Student: What surface does this minibinder cover on the transcription regulator Rrf2-like protein?

Target: MVRTLKDAIILSEIKETPKTSEQIAESMRISKPHVTKSLSAMKKSGLVRGRGTYIITSKGRTHFDNTLRKIDGRP

Starting binder: SMSPREARDLLRLLRLIEVFFRKNVPDDLPTFRKIKSDFQTAVRNGDATAARAAASEGGRMGFNAIEAVLAATGIPPEDDMALLQ

A model of the two together, with the target as the first chain:
């Protein structure tokens, strides 16, 4: 299961709008290989789906929310 | 426009990245805080395009800095949340 801060950052780009890896890389100005590597790992873990255009799954939304809650120890 | 939920989620993400900079790269903390401030200003002004641009810039800065710290420390990439402790 993938629960990294870097994954949360990538997920934030597609949480409201599906995007291609190229669109994410362009929006964030990071290399497309880094984006593709993160998306592939998240797809394997069920956090995103798709092939050309990536879409966050309900599992991905849950993990994004859990990541955001962990930092300050809130209940 | 940007929904209140999207704005709250993005601000929470930026606050997480801020913790990372404070603990790991304090020299870059002022630069990151400027980006977070620009995000909050854009949200207050109702400027969704500027808000999303600031959030993406903060995400980029955080992503690159996290990768650099993981490489320098040898912490496995899957454990980057340890950098917030």
């Amino acid at each position: 299961m993938v629960r990294t801060l870097k994954d949360a950052i990538i997920l934030s780009e597609i949480k409201e709008t599906p995007k291609t890896s190229e669109q994410i890389a362009e929006s964030m100005r990071i290399s497309k290989p880094h984006v593709t590597k993160s998306l592939s790992a998240m797809k394997k873990s069920g956090l995103v789906r798709g092939r050309g255009t990536y879409i966050i799954t309900s599992k991905g939304r849950t993990h994004f929310d859990n990541t955001l809650r962990k930092i300050d120890g809130r209940p | 426009s940007m929904s209140p939920r999207e704005a709250r989620d993005l601000l929470r993400l930026l606050r997480l990245i801020e913790v990372f900079f404070r603990k790991n790269v304090p020299d870059d903390l002022p630069t990151f805080r400027k980006i977070k401030s620009d995000f909050q200003t854009a949200v207050r002004n109702g400027d969704a395009t500027a808000a999303r641009a600031a959030a993406s810039e903060g995400g980029r800065m955080g992503f690159n800095a996290i990768e650099a710290v993981l490489a320098a420390t040898g912490i496995p990439p899957e454990d980057d949340m340890a950098l917030l402790q």

Tutor: A mostly helical one, mixing hydrophobic and charged side chains. Every structure and binding outcome here comes from computation rather than experiment.

Student: In binder helix 3, Phe63 rests against target Lys6, Ile10, Ile30 and His34, and Glu67 forms a salt bridge with that lysine. With F63W and E67D, would the complex be more or less stable?

Tutor: More stable, in the prediction, so this becomes the working design. Trp63 adds target Met28, and Asp67 keeps the bridge. The larger ring may fill the site better, though neither edit is tested alone.

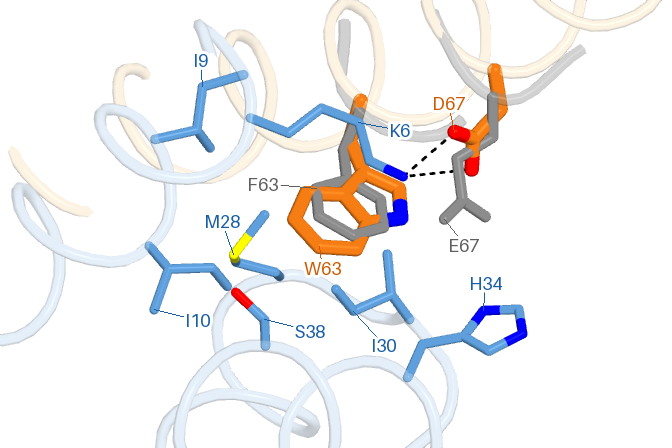
F63W and E67D near target Lys6, Met28 and His34, with old side chains gray, new ones orange and target residues blue. These views use one predicted model apiece and draw its polar contacts as dashes; the text counts only contacts that most of the models share.

Student: Binder loop residue Glu78 grazes target Arg3 and Thr4. Would you expect E78D to destabilise the complex?

Tutor: No, stability likely stays the same. The shorter acid is just as peripheral, and the edit is not kept.

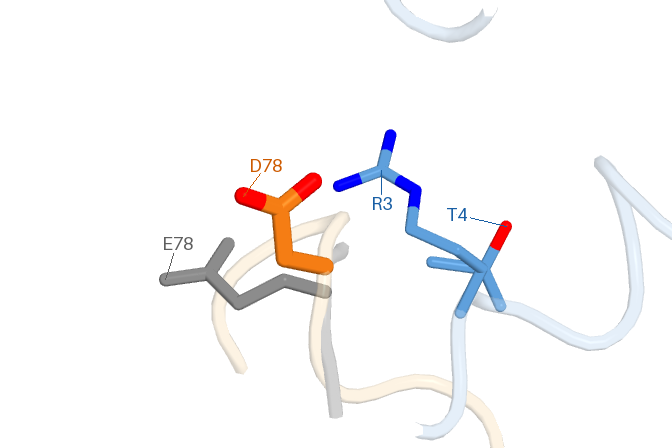
E78D beside target Arg3 and Thr4.

Student: In binder helix 3, Gly59 skims target Ile9 and Met28, near Trp63's site. Are G59A and W63F deleterious to binding?

Tutor: Yes, severely so in the prediction. Phe63 keeps the ring's partners and adds target Ile9, but Ala59 edges toward target Glu13, which loses its hydrogen bond with binder Ser56. Crowding and the smaller ring could both contribute.

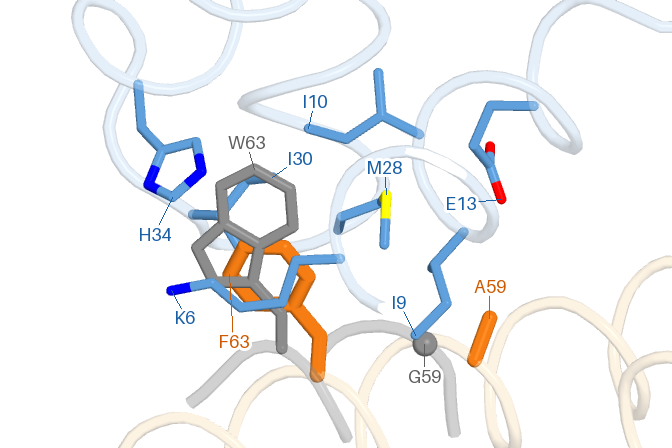
W63F and G59A with target Ile9, Glu13 and Met28.

Student: Binder Leu13, in helix 1, touches target Ile9 and Leu68; binder Ile66, in helix 3, touches target Leu5 and Lys6. Would L13M and I66M raise or lower stability?

Tutor: Lower it, as modelled. Met13 meets target Ser12 instead, and Met66 meets target Leu5 and Ile9. Flexible methionines may fit less snugly than the branched residues.

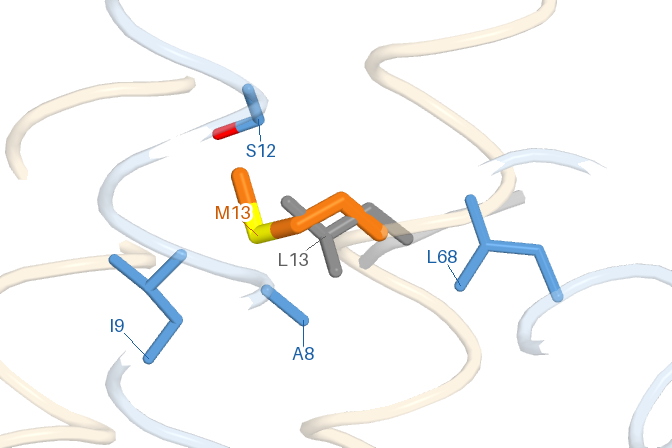
L13M among target Ile9, Ser12 and Leu68.

Student: Binder Phe20, in helix 1, and Leu70, in helix 3, lack lasting contacts, while Asn64 brushes target Ile30. Would F20M, N64L and L70N destabilise the complex?

Tutor: No, it is likely stabilised, and all three join the working design. Met20 grazes target Leu5, Leu64 still brushes Ile30, and Asn70 holds nothing steadily. Binder Asp9 gains target Leu68, but these small changes hardly explain the result.

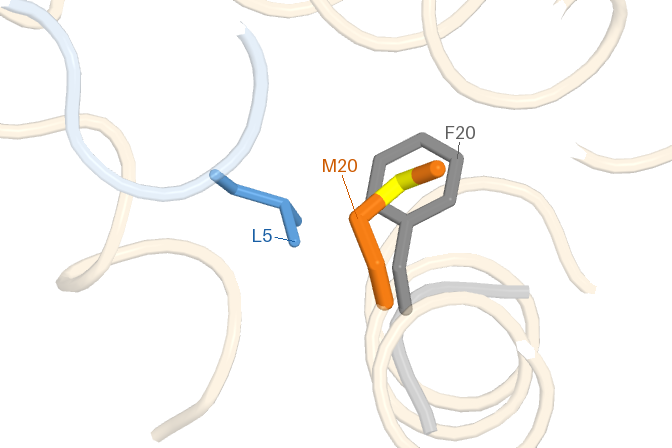
F20M near target Leu5.

Student: Binder Asp67 pairs with target Lys6, and the binder's loop residue Pro77 skims target Arg3. Are D67Y and P77Y deleterious?

Tutor: Yes, predicted binding weakens. Tyr67 lies against target His34, while Tyr77 makes a backbone hydrogen bond to target Lys6. Losing Asp67's salt bridge may matter, although binder Asp80 forms a replacement.

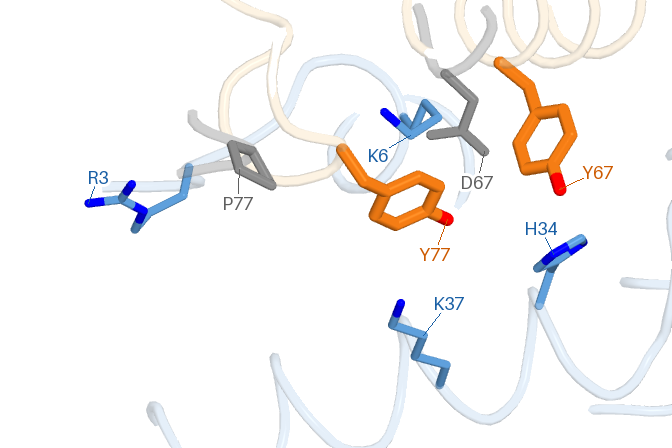
P77Y and D67Y with target Arg3, Lys6 and His34.

Student: In binder helix 4, Asp80 hydrogen-bonds to the backbone of target Leu5 and Lys6. With D80Q, would the complex be more or less stable?

Tutor: About equally stable, as computed, so Asp80 stays. Gln80 bonds to the backbone of target Val2 and Leu5, plausibly an even trade.

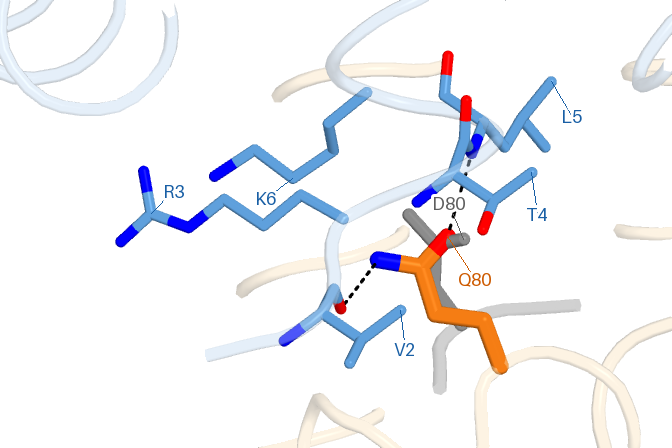
D80Q beside target Val2, Leu5 and Lys6.

Student: Binder Leu16, in helix 1, nestles among target Leu5, Thr67, Lys70 and Ile71. Binder Arg60, in helix 3, touches target Met28 and bonds to target Arg29's backbone. Would L16D and R60I, with D67A removing the bridge to target Lys6, destabilise the complex?

Tutor: Yes, likely by a lot. No reliable bound arrangement emerges, so new contacts are unknown. Placing charge in a hydrophobic patch while removing polar links could explain it.

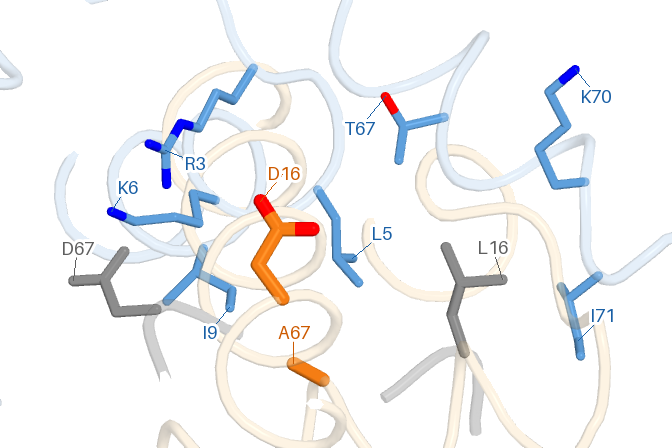
L16D and D67A, laid onto the earlier design's pose, near target Leu5, Lys6 and Ile71.

Student: Binder Asp9, in helix 1, pairs with target Lys15. Beside Asp80's backbone bonds, binder Met81 touches target Thr4, Leu5, Thr67 and Lys70. Are D9H, D80N and M81Q deleterious?

Tutor: No, they are predicted to be neutral, and are not kept. His9 hydrogen-bonds to target Lys15, but Asn80 and Gln81 make only glancing contact. The contacts don't explain why this costs so little.

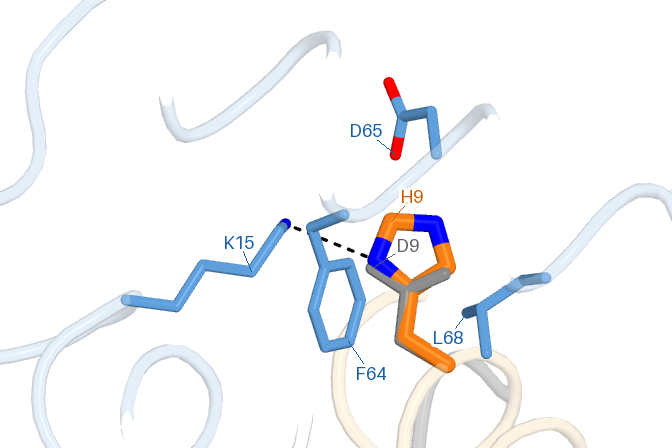
D9H with target Lys15 and Phe64.

Student: Binder Arg60 holds target Arg29's backbone, and binder Pro77 skims target Arg3. Would R60D and P77I make the complex more or less stable?

Tutor: Much less stable, in the prediction. Ile77 remains marginal; Asp60 touches target Arg29 without the backbone bond, and binder Glu57 loses its bridge to that arginine. Despite its complementary charge, aspartate may be too short, and it cannot donate that bond.

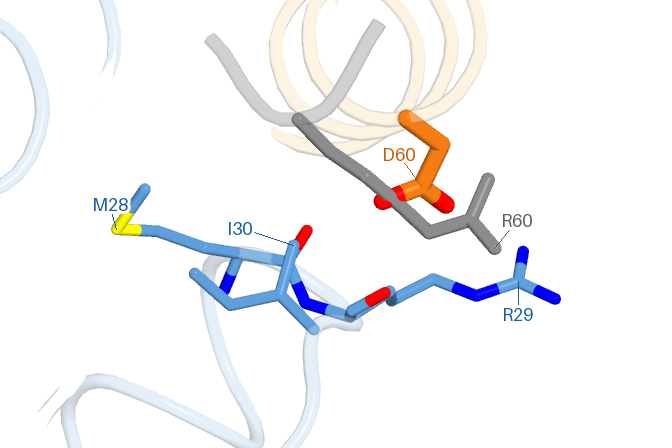
R60D beside target Met28, Arg29 and Ile30.

Student: Binder Asp67 and Asp80 engage target Lys6, while binder Glu78 brushes target Val2 and Arg3. Would D67E, E78D and D80E destabilise the complex?

Tutor: No, stability likely holds level, and the working design stands. Glu67 keeps the bridge and Asp78 stays peripheral. Glu80 swaps its bonds for links to target Met1 and Lys70, which may compensate.

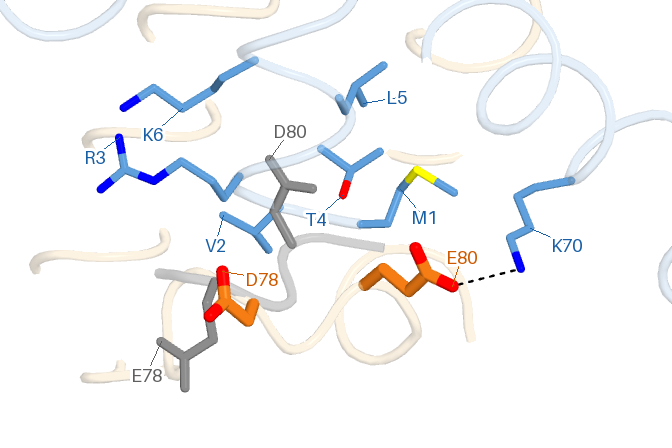
D80E and E78D near target Met1, Arg3 and Lys70.

Student: In binder helix 1, Leu10 grazes target Ser12, and Leu16 fills the patch around target Leu5 and Ile71. Are L10F and L16S deleterious?

Tutor: No, they are modelled as neutral, and neither is kept. Ser16 retains only target Ile71, while Phe10 settles against Ser12, perhaps offsetting the loss.

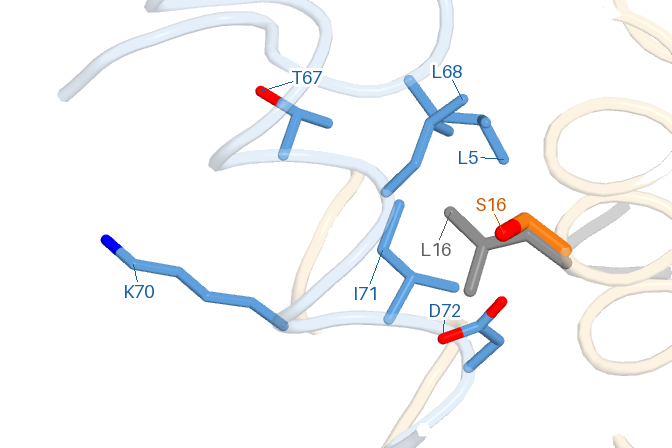
L16S among target Leu5, Thr67 and Ile71.

Student: Met61, in binder helix 3, has no persistent target contact. With M61A, would the complex be more or less stable?

Tutor: More stable, as predicted, and it enters the working design. Ala61 has no steady partner either, but binder Asn70 reaches target Met1, and binder Glu78 and Asp79 engage target Val2. The effect seems indirect, perhaps through how the helices settle.

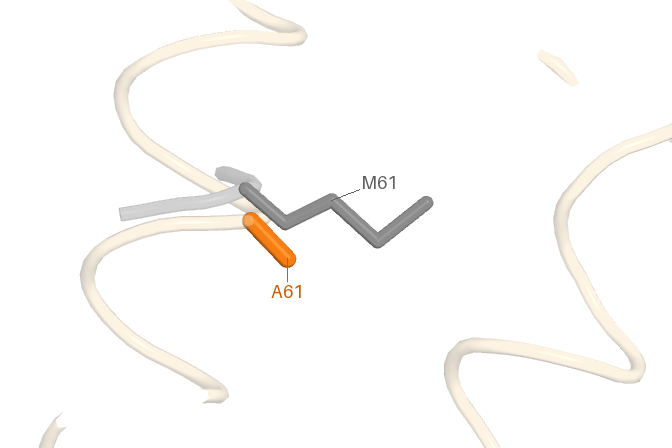
M61A, with no target residue close enough to draw.

Student: Binder Asp67 bridges to target Lys6, binder Pro77 now skims target Met1, and binder Asp80 grips target Val2 through Lys6. Would D67G, P77L and D80Y destabilise the complex?

Tutor: Yes, it is likely destabilised. Gly67 and Tyr80 lose steady contact, and Leu77 only brushes target Leu5. Removing both acids probably loosens the hold on the target's N-terminal stretch.

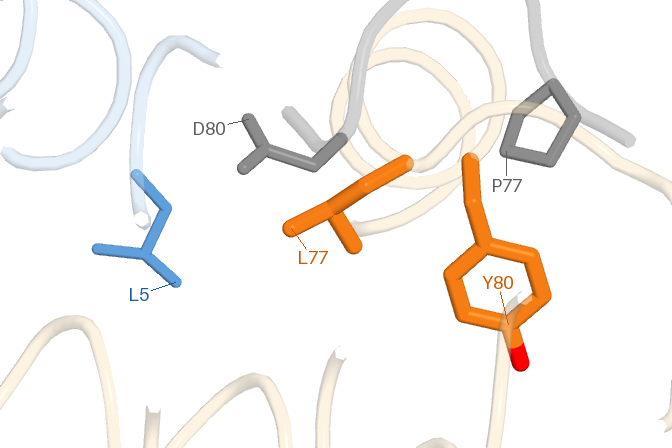
D80Y and P77L near target Leu5, with the old binder laid onto the new pose.

Student: In binder helix 3, Ala54 has no regular partner, and Asn70 touches target Met1. Are A54S and N70Q deleterious?

Tutor: Yes, according to the prediction. Neither new residue holds the target, and binder Glu78 and Asp79 lose links to target Val2 and Thr4, suggesting a disturbed loop.

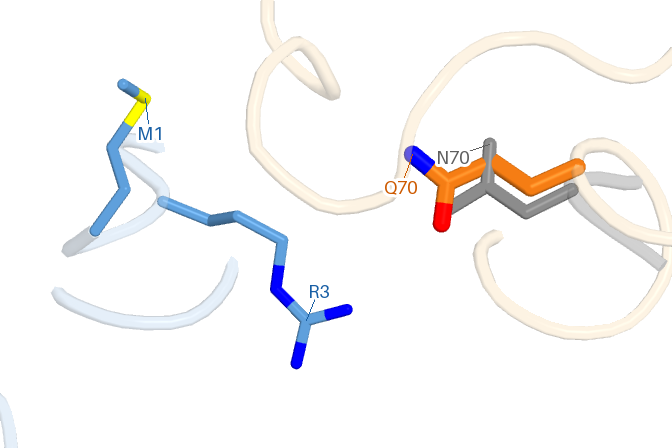
N70Q near target Met1 and Arg3.

Student: Binder Arg15, in helix 1, leans on target Ile71; binder Leu84, in helix 4, grazes target Leu5. Would R15Q and L84E raise or lower stability?

Tutor: Lower it, as computed. Gln15 scarcely reaches Ile71, Glu84 has no lasting contact, and links to target Met1 and Val2 are lost. Thinner cover of the hydrophobic surface may be responsible.

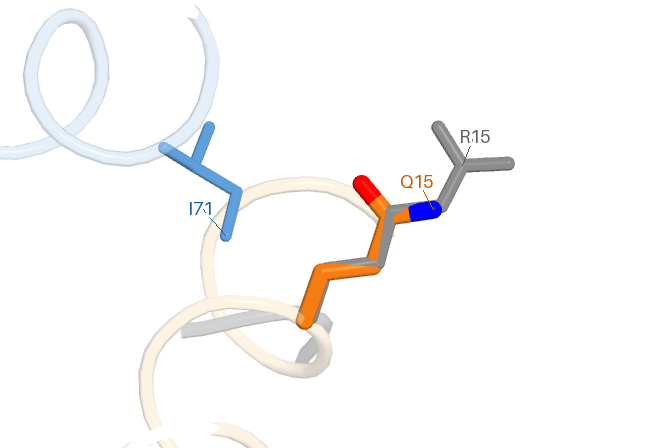
R15Q beside target Ile71.

Student: Binder Leu16 touches target Leu5, Thr67, Leu68, Lys70 and Ile71, and binder Arg60 bonds to the backbone of target Met28 and Arg29. Would L16F and R60Y destabilise the complex?

Tutor: Yes, a large loss is expected. Phe16 loses target Thr67 and Lys70; Tyr60 lies along target Met28 through Ile30 without those bonds. Rigid rings may suit these sites poorly, but this trial cannot divide the blame.

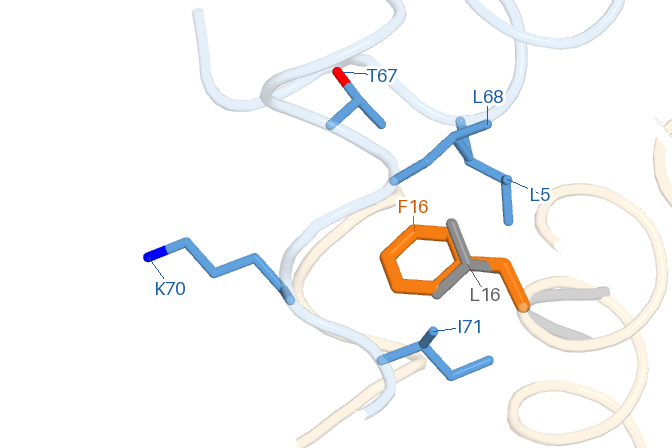
L16F among target Leu5, Leu68 and Ile71.

Student: Binder Leu13 touches target Ile9 and Leu68, binder Ser56 in helix 3 hydrogen-bonds to target Glu13 and Ser27, and binder Asp80 holds the target's N-terminal backbone. Are L13P, S56E and D80L deleterious?

Tutor: Yes, strongly so in the prediction, which gives no trustworthy placement. Proline may break helix 1, Glu56 may repel target Glu13, and leucine's side chain cannot hydrogen-bond.

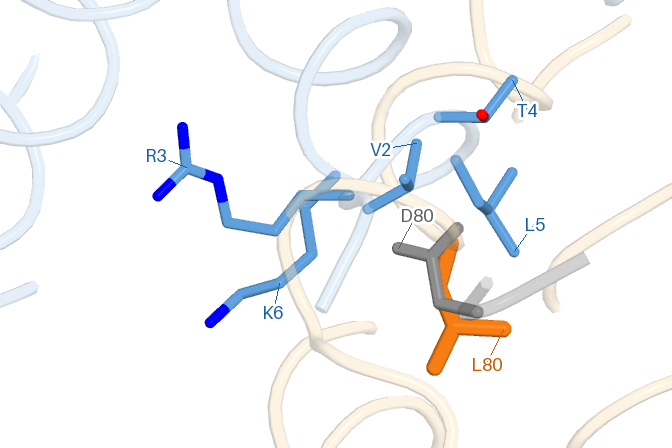
D80L, laid onto the earlier design's pose, near target Thr4, Leu5 and Lys6.

Student: Which design is best overall?

Tutor: The one carrying F20M, M61A, F63W, N64L, E67D and L70N. It is predicted to bind far better than the start, with a confidently modelled interface.

Final binder: SMSPREARDLLRLLRLIEVMFRKNVPDDLPTFRKIKSDFQTAVRNGDATAARAAASEGGRAGWLAIDAVNAATGIPPEDDMALLQ

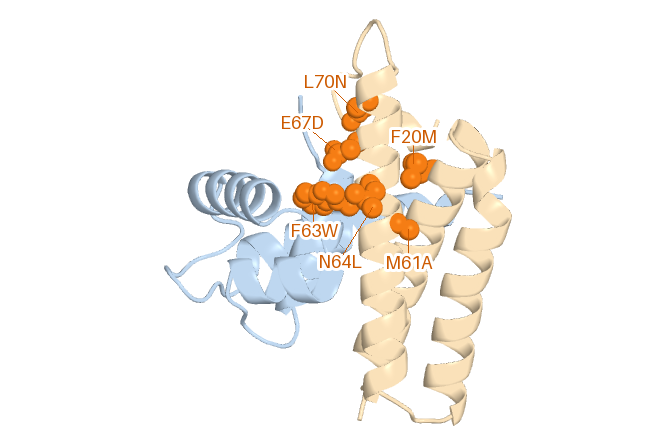
The final complex, with the target pale blue, the binder pale orange and side chains that differ from the start as orange spheres.

Student: What does this target want from a binder?

Tutor: The predictions favor leucines at binder positions 13 and 16 against target Leu5, Ile9, Leu68 and Ile71, though Ser16 is tolerated alongside Phe10. In binder helix 3, they favor a small hydrogen-bonding residue at 56, arginine at 60 for the backbone of target Met28 and Arg29, tryptophan at 63, and an acid at 67 for target Lys6. Binder position 80 suits a polar side chain near the target's N-terminus, and alanine at 61 is the only gain traced to a single edit.

They disfavor combinations that replace binder Arg60, remove the acid at 67, make 80 hydrophobic, or put proline at 13 or an acid at 16. Those edits come in groups, so each one's share remains an inference.